# Shaping a minibinder against an ABC transporter related protein

Our target is an ABC transporter related protein from Negativicutes, or possibly one domain of it: MKWSPMSSNGKGREALLQLDDVGLVYQGSHGPQRVLQHISLSLDEGQHLTVVGPSGCGKSSLLRLIAGLQAPTEGQICFAGQKMTGPRPDLAIVFQDYGLFPWKTVEENIRLPGQLHHHSLNKDQLEKLLQSLDLTAVRKHYPGELSGGQKQRTALGRAMAMQPKLLLMDEPFSALDLAMRHQCYDLFRKYIGTSSMATIIVTHSPEEAAALGDKTVVFAKTGGVIEDVRKNE

We start from this 82-residue minibinder: MSEAIRYLLSLFLYAYGYDDDFVDEIYEILEKVNDDNFDKVLDKLKKKFKEDKDDDDDIEEILDLLKELILFILYKKKKKKK

Modelled complex:
């Protein structure tokens, strides 16, 4: 219900994120390749969306468009009431490779974006974040000393430290073994699922989508189109 | 270089008003760094940032981060030879 594409009509309320007939065409060596077409969707504050579909269906490209890393070829993307024209500090993305700075500790990685944008957590906020992500014991460790789950939680902590309105995650659990994945699901539900932050998680796993989202968008096998939208519960 | 590190650097560069072409140039410069051109690369980066914005403390923070990244890239290249 809250995520309905018909929720905002411009009469005083707007969705946090709005995609209006978005398309994307890459110019490849074999001519133009349409990756996405006719993508319309909206997301309200505090909503948690999951996106599923076959490998290569356009899911990661969708996240990059929403993050402002690439302009759509067609249509328009609005975030927090403004046209998306580039990366924004109130929108964060966690990539599948996590991308921790190897020469910086867990704590240093988490603090860095806030330091560079002059929006740093205070000492108490940082302590609570580290505790919530089960990172207190390794706060002075470097990424090479971490388990896969600890790396994932560090990348998540870095994104959360910016206090974004929207958090995007591109297959955040795919590199983890099964036991570690379940631990991360529990931490995600406990910390992110109860916050005012909206989230979009791209995953190939229907089970993850059901566990971690309020609603699931299903991409078709081909064509870069949304095939279905399912309410989870 | 990982996509997440590229994104974070891009986020900071866009916040200071740099465009896609500038961001792409920075990444091309970083890809070409080696032990022989380290000083030239640092000078080139410093010049590019100062052409657009002079005497900005935030620009110096970005330059310090890029220097650390360059040193790490060079460290990894040496480690692979062992």
């Amino acid at each position: 219900m809250k995520w309905s594409p018909m929720s905002s009509n411009g009469k005083g309320r707007e969705a946090l994120l709005q995609l209006d007939d978005v398309g994307l065409v890459y110019q490849g060596s074999h001519g133009p390749q349409r990756v996405l077409q006719h993508i319309s969707l909206s997301l309200d504050e505090g909503q948690h969306l999951t996106v599923v579909g076959p490998s290569g269906c356009g899911k990661s490209s969708l996240l990059r468009l929403i993050a402002g890393l690439q302009a759509p070829t067609e249509g328009q993307i609005c975030f927090a009431g403004q046209k998306m024209t580039g990366p924004r500090p109130d929108l964060a993305i966690v990539f599948q490779d996590y991308g921790l700075f190897p020469w910086k500790t867990v704590e240093e990685n988490i603090r860095l974006p806030g330091q560079l944008h002059h929006h740093s957590l205070n000492k108490d906020q940082l302590e609570k974040l580290l505790q919530s992500l089960d990172l207190t014991a390794v706060r002075k460790h470097y990424p090479g000393e971490l388990s896969g789950g600890q790396k994932q939680r560090t990348a998540l902590g870095r994104a959360m430290a910016m206090q974004p309105k929207l958090l995007l995650m591109d297959e955040p659990f795919s590199a983890l073994d099964l036991a570690m994945r379940h631990q991360c699901y529990d931490l995600f539900r406990k910390y992110i699922g109860t916050s005012s932050m909206a989230t979009i998680i791209v995953t190939h796993s229907p089970e993850e989508a059901a566990a971690l989202g309020d609603k699931t968008v299903v991409f078709a096998k081909t064509g870069g189109v949304i095939e279905d939208v399912r309410k989870n519960e | 270089m990982s996509e997440a590190i590229r994104y974070l650097l891009s986020l900071f560069l866009y916040a200071y008003g740099y465009d896609d072409d500038f961001v792409d140039e920075i990444y091309e410069i970083l890809e070409k760094v080696n032990d022989d051109n380290f000083d030239k690369v640092l000078d080139k980066l410093k010049k590019k940032f100062k052409e657009d914005k002079d005497d900005d403390d935030d620009i110096e923070e970005i330059l310090d981060l890029l220097k650390e990244l360059i040193l790490f890239i060079l460290y990894k290249k040496k480690k692979k030879k062992k």

The site has an aromatic-rich loop running from target Phe95 to Lys104, a helix end at Leu116 and His117, and a flank around Pro87. The binder meets it with helices 1 and 4. Everything we say about binding, structures and outcomes alike, comes from computed predictions and not from measurement. Each candidate is made from, and compared with, the best design so far, which we call the working design.

## The Pro87 flank and the face of helix 4

We begin with Y14H on helix 1, and predicted affinity holds steady. Histidine rests against target Pro87 as tyrosine does, so either ring seems to serve. A tie leaves the working design unchanged.

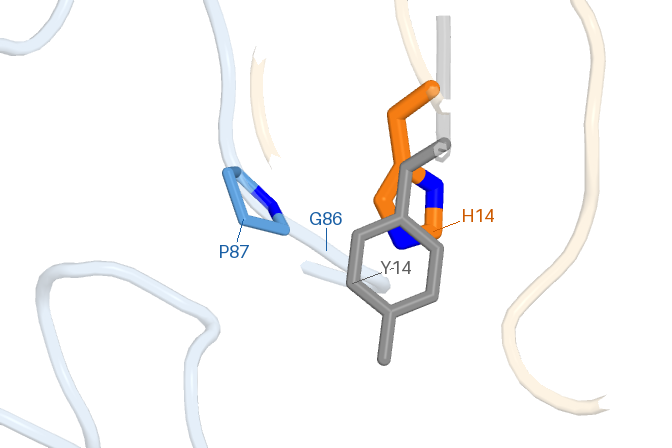
Y14H beside target Gly86 and Pro87, with the old side chain gray, the new one orange and target residues blue. Throughout, dashed lines are the polar contacts of just the one model drawn; the text counts only contacts that most of the models share.

L65F, on helix 4, scores about level with the working design. Leucine lies against target Phe101, whereas phenylalanine meets target Leu116. Helix 1 gains contacts, but binder Glu68 stops packing against target Trp103, so gains and losses may cancel.

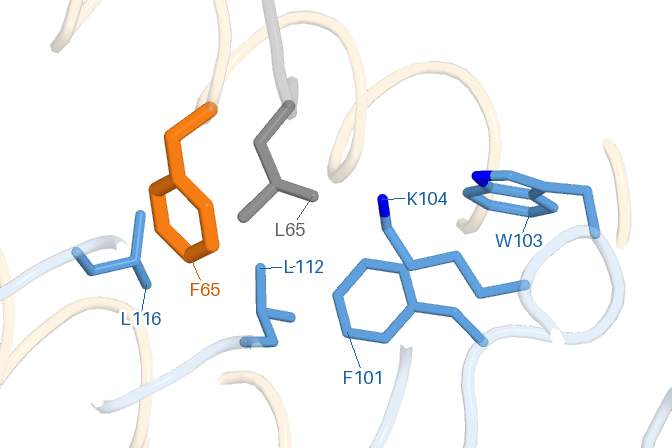
L65F with target Phe101, Trp103, Lys104, Leu112 and Leu116.

With E61D, the modelled interaction is essentially unchanged. The shorter acid on helix 4 leaves target Leu116 and only grazes His118, while binder Leu8 picks up target Pro113. The glutamate's packing looks dispensable.

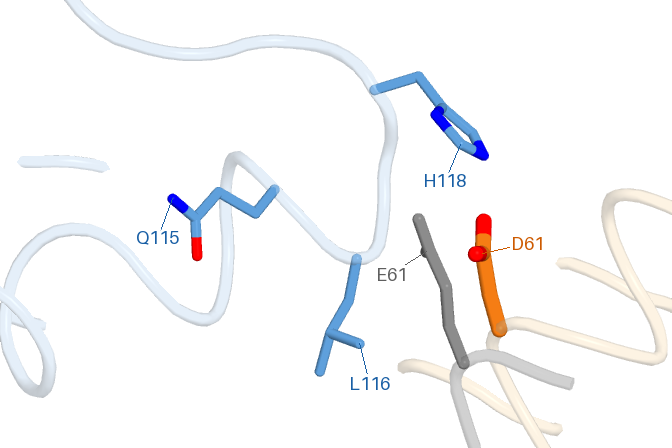
E61D near target Gln115, Leu116 and His118.

Next comes E68V, and predicted affinity is lower. On helix 4, Glu68 hydrogen-bonds to target Trp103, leans on its ring and forms a salt bridge with target Lys104. The valine candidate cannot be placed reliably, so we can only infer that those polar contacts are missed.

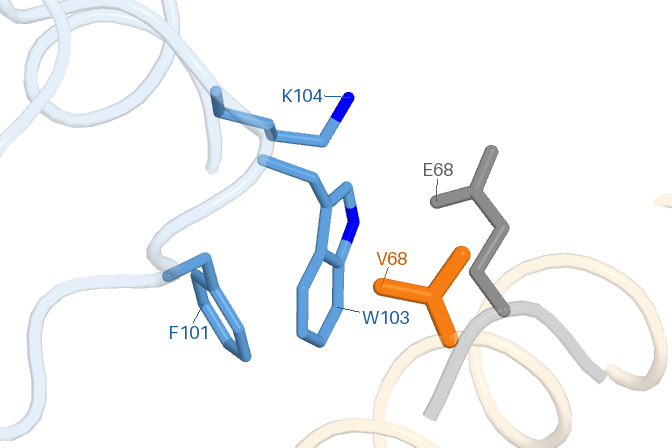
E68V with target Phe101, Trp103 and Lys104.

D58N, earlier in the same helix, makes no real difference to the calculation. Aspartate hydrogen-bonds to target His118 and the neutral asparagine merely brushes it, suggesting that this bond contributes little.

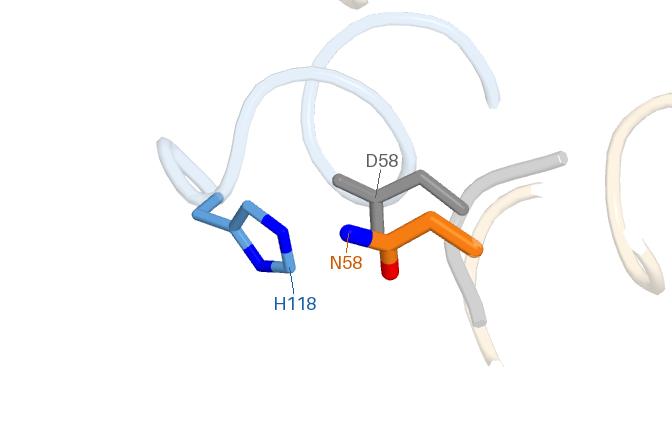
D58N beside target His118.

## Helix 1 and the surface around Phe95

One candidate combines E3S, F12M and L69A, and it ties with the working design. Ser3 keeps target Phe95 but gives up the salt bridge to Arg64. Met12 keeps target Leu116 but loses Pro113 and His117. On helix 4, binder Leu69 hardly reaches target Trp103, and alanine has no lasting contact. New packing of helix 1 against target Gly86 and Pro87 may compensate, but we cannot separate the swaps.

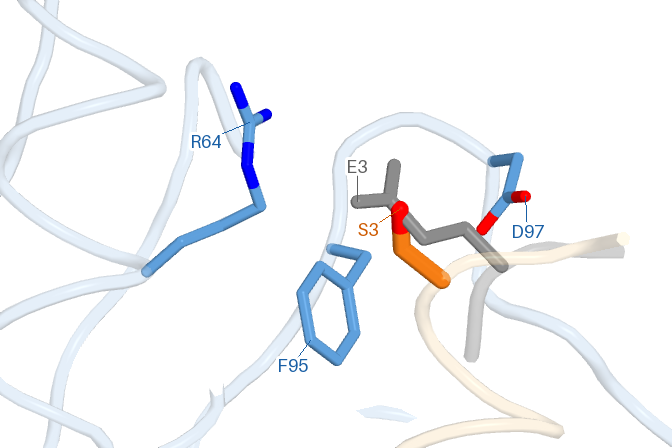
E3S with target Arg64, Phe95 and Asp97.

A4R scores far below the working design. The small Ala4, near the start of helix 1, sits against target Phe95. With arginine, no dependable arrangement of the complex emerges. Plausibly the long, positive side chain does not fit here, or is repelled by nearby target Arg158.

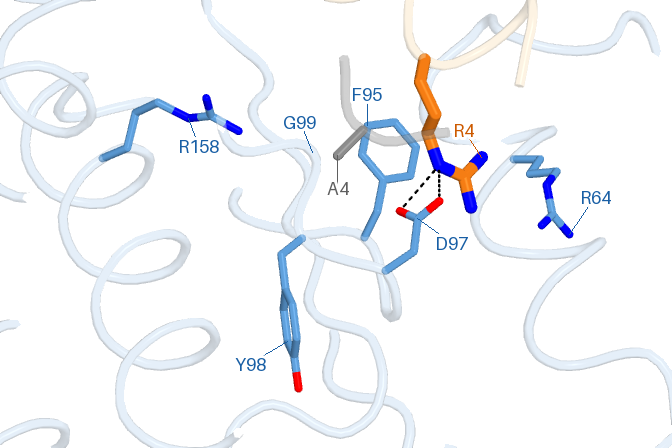
A4R among target Arg64, Phe95, Asp97, Tyr98, Gly99 and Arg158.

A turn along the helix, Y7W leaves predicted affinity about where it was. Both rings contact target Leu69, Ile93 and Phe95. Tryptophan trades target Pro87 and a hydrogen bond to the Leu91 backbone for Ala92 and Met162. This hydrophobic patch appears to accept either aromatic.

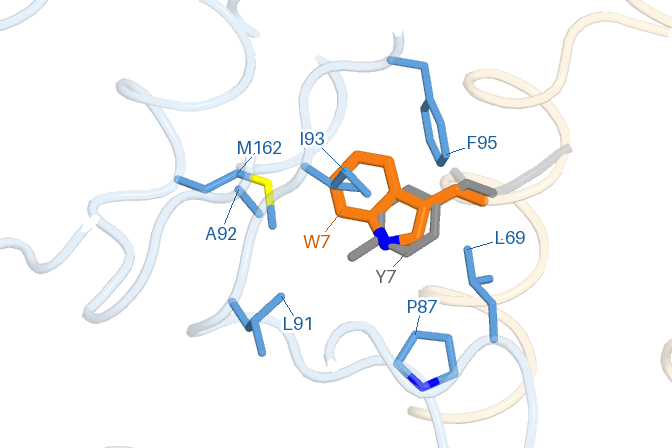
Y7W with target Leu69, Pro87, Leu91, Ala92, Ile93, Phe95 and Met162.

## His117, the Trp103 loop and the binder's tail

Now take L11S, A15Y and F72L together: the modelled interaction gets stronger. On helix 1, Leu11 packs against target Pro87, Arg88, Pro89 and His117, while serine instead hydrogen-bonds to His117. Tyr15 extends alanine's contact with target His117 to His118. On helix 4, Leu72 keeps target Trp103 and exchanges Pro102 for Phe101.

A hydroxyl and an aromatic ring are sensible partners for histidines, but no single swap can take the credit. All three enter the working design, and some neighboring contacts shift with them.

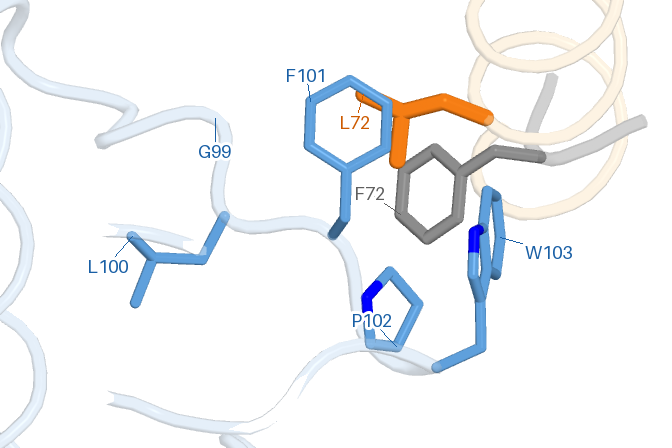
F72L with target Gly99, Leu100, Phe101, Pro102 and Trp103, the earlier binder superimposed on the candidate's pose.

The calculation is indifferent to L71Y. Leucine and tyrosine at this helix 4 position both lie against target Trp103, and the larger ring finds no new partner.

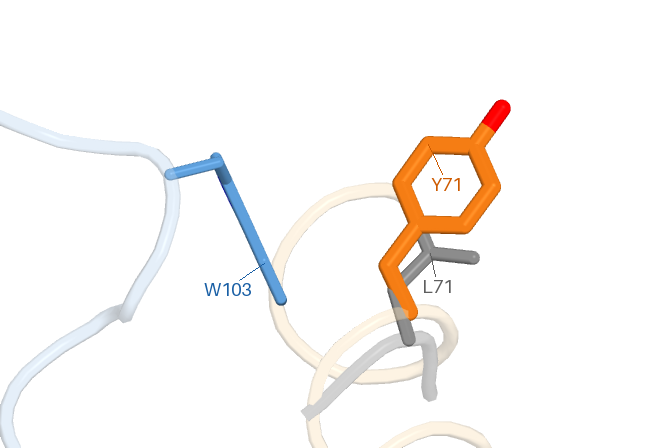
L71Y beside target Trp103.

K82Q, at the binder's C-terminus, also scores about the same. Neither side chain stays in touch with the target, which fits the lack of effect.

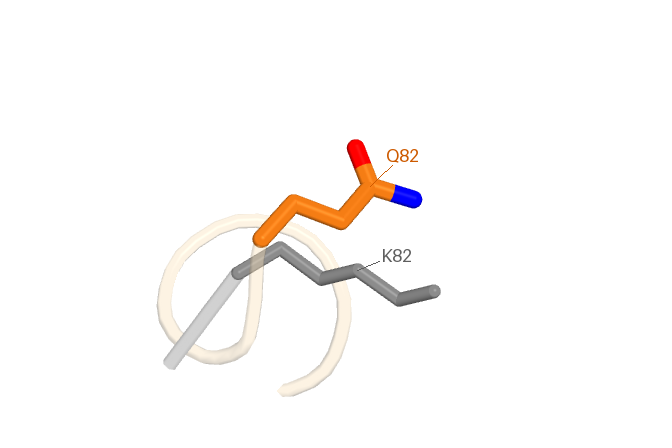
K82Q, with no target residue near enough to draw.

Back on helix 4, L69K is disfavored by the calculation. Binder Leu69 now rests on target Phe101, and lysine loses that contact. Helix 1 rearranges too: Ile5 takes over from Leu8 against target Phe101, and Tyr15 loses target His118. A charged side chain probably makes a poor cover for the phenyl ring, and leucine stays.

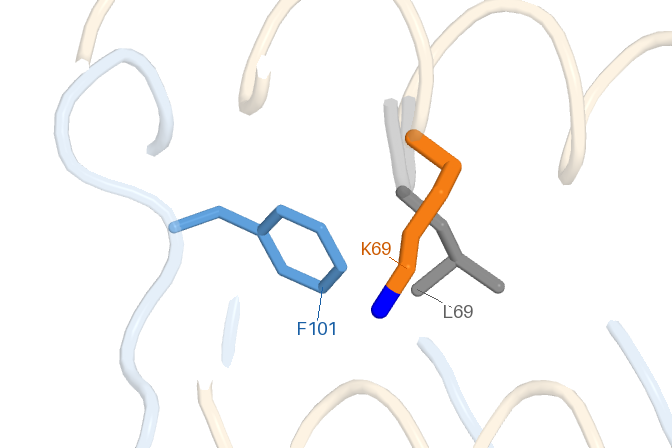
L69K near target Phe101.

## The loop at Asp97

With A4T, predicted affinity is higher. In the working design, Ala4 only skims this loop. Threonine hydrogen-bonds to target Asp97 and fits against Tyr98 and Gly99, while binder Glu68 gains contact with target Phe101. Recalling arginine, we can infer a small space that alanine underfills and a long side chain overruns. Thr4 is carried forward.

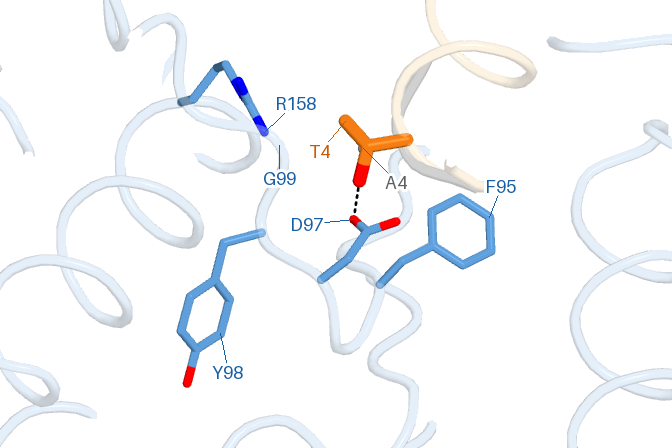
A4T with target Phe95, Asp97, Tyr98, Gly99 and Arg158.

## Around Leu116 and Lys104

The candidate bearing F12Y, Y14Q and L65V scores below the working design. Binder positions 12 and 65 still touch target Leu116, while Gln14 keeps target Pro87 but loses Gly86. Elsewhere, binder Ser11 gains a backbone hydrogen bond with target His117, and binder Glu68 leaves target Phe101. Less hydrophobic coverage may be the cost, though we cannot assign it to one swap.

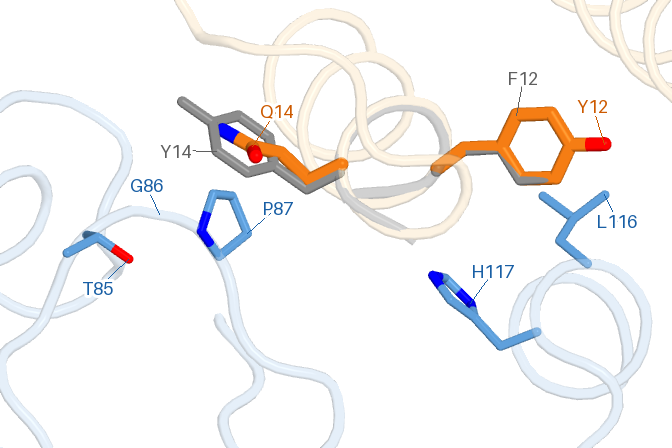
Y14Q and F12Y with target Thr85, Gly86, Pro87, Leu116 and His117.

Combine Y14V, L65I and E68D, and the modelled interaction gets weaker. Val14 holds target Pro87 but loses Gly86. Ile65 adds target Leu112 to Leu116, and Asp68 preserves the glutamate's partners. These contacts do not clearly explain the drop. Both this candidate and the previous one remove binder Tyr14, which is suggestive but not proof.

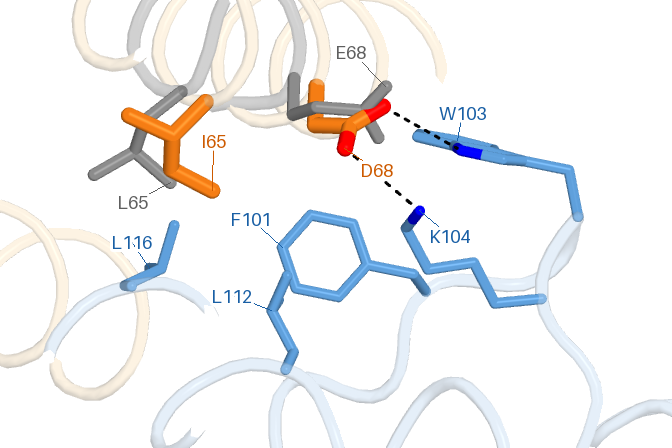
E68D and L65I with target Phe101, Trp103, Lys104, Leu112 and Leu116.

E68V returns on the present working design and scores far below it. This time we can see what changes: valine still touches target Phe101, but the hydrogen bond to Trp103 and the salt bridge to Lys104 disappear. The carboxylate seems to be what matters, and Glu68 stays.

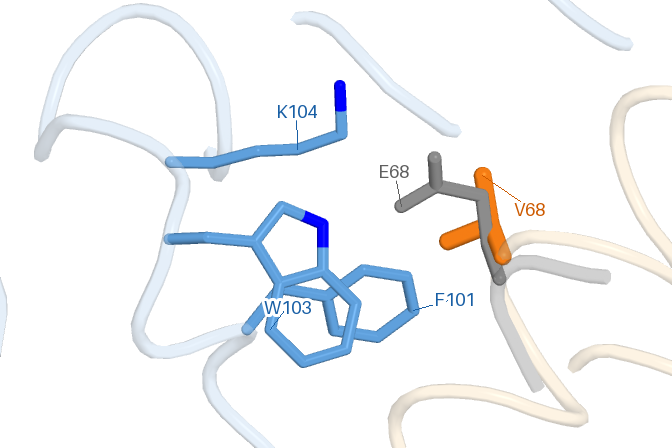
E68V beside target Phe101, Trp103 and Lys104.

We also revisit L65F, and now the calculation favors it. Leucine touches target Leu116, whereas phenylalanine spans Leu112 and Leu116. Binder Ser11 gains a backbone hydrogen bond with target His117, while binder Glu68 loses its contact with target Phe101.

In the starting design, this swap is neutral and does not pack against target Leu112, so its value apparently depends on the intervening changes. Isoleucine also reaches Leu112, in a lower-scoring candidate with other swaps, so that contact alone is no guarantee. We keep Phe65.

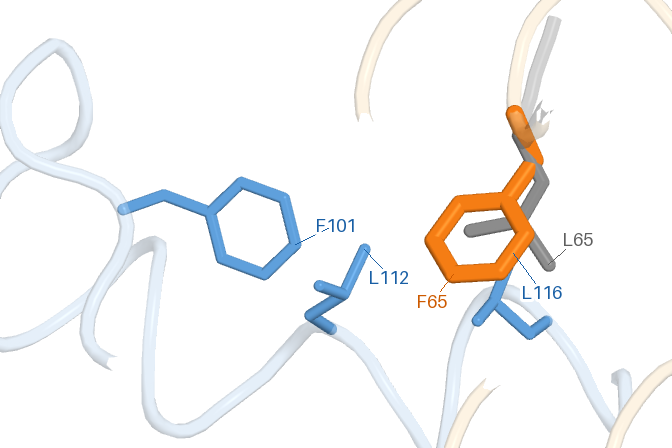
L65F with target Phe101, Leu112 and Leu116.

## The whole interface

The best design overall carries A4T, L11S, A15Y, L65F and F72L. It scores far above the start, and its interface is predicted with confidence.

Here is its sequence: MSETIRYLLSSFLYYYGYDDDFVDEIYEILEKVNDDNFDKVLDKLKKKFKEDKDDDDDIEEILDFLKELILLILYKKKKKKK

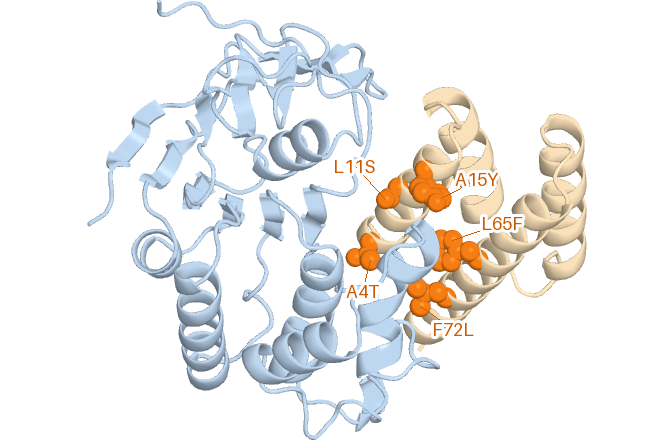
The final complex, with the target pale blue, the binder pale orange and side chains that differ from the start as orange spheres.

So what does this target want? On binder helix 1, the predictions favor a small hydrogen-bonding residue at position 4 for target Asp97, and accept tyrosine or tryptophan at 7 for the Phe95 patch. A ring at 14 looks the safer choice over target Pro87. Ser11 and Tyr15, facing the target's histidines, are favored as a set with binder Leu72.

On helix 4, the predictions favor glutamate at 68 for target Trp103 and Lys104, with hydrophobic residues around it. That means leucine at 69 against target Phe101 and, once the other swaps are present, phenylalanine at 65 across target Leu112 and Leu116. They argue against a long, positive side chain at 4, lysine at 69, and giving up the acid at 68 for a hydrophobic residue such as valine.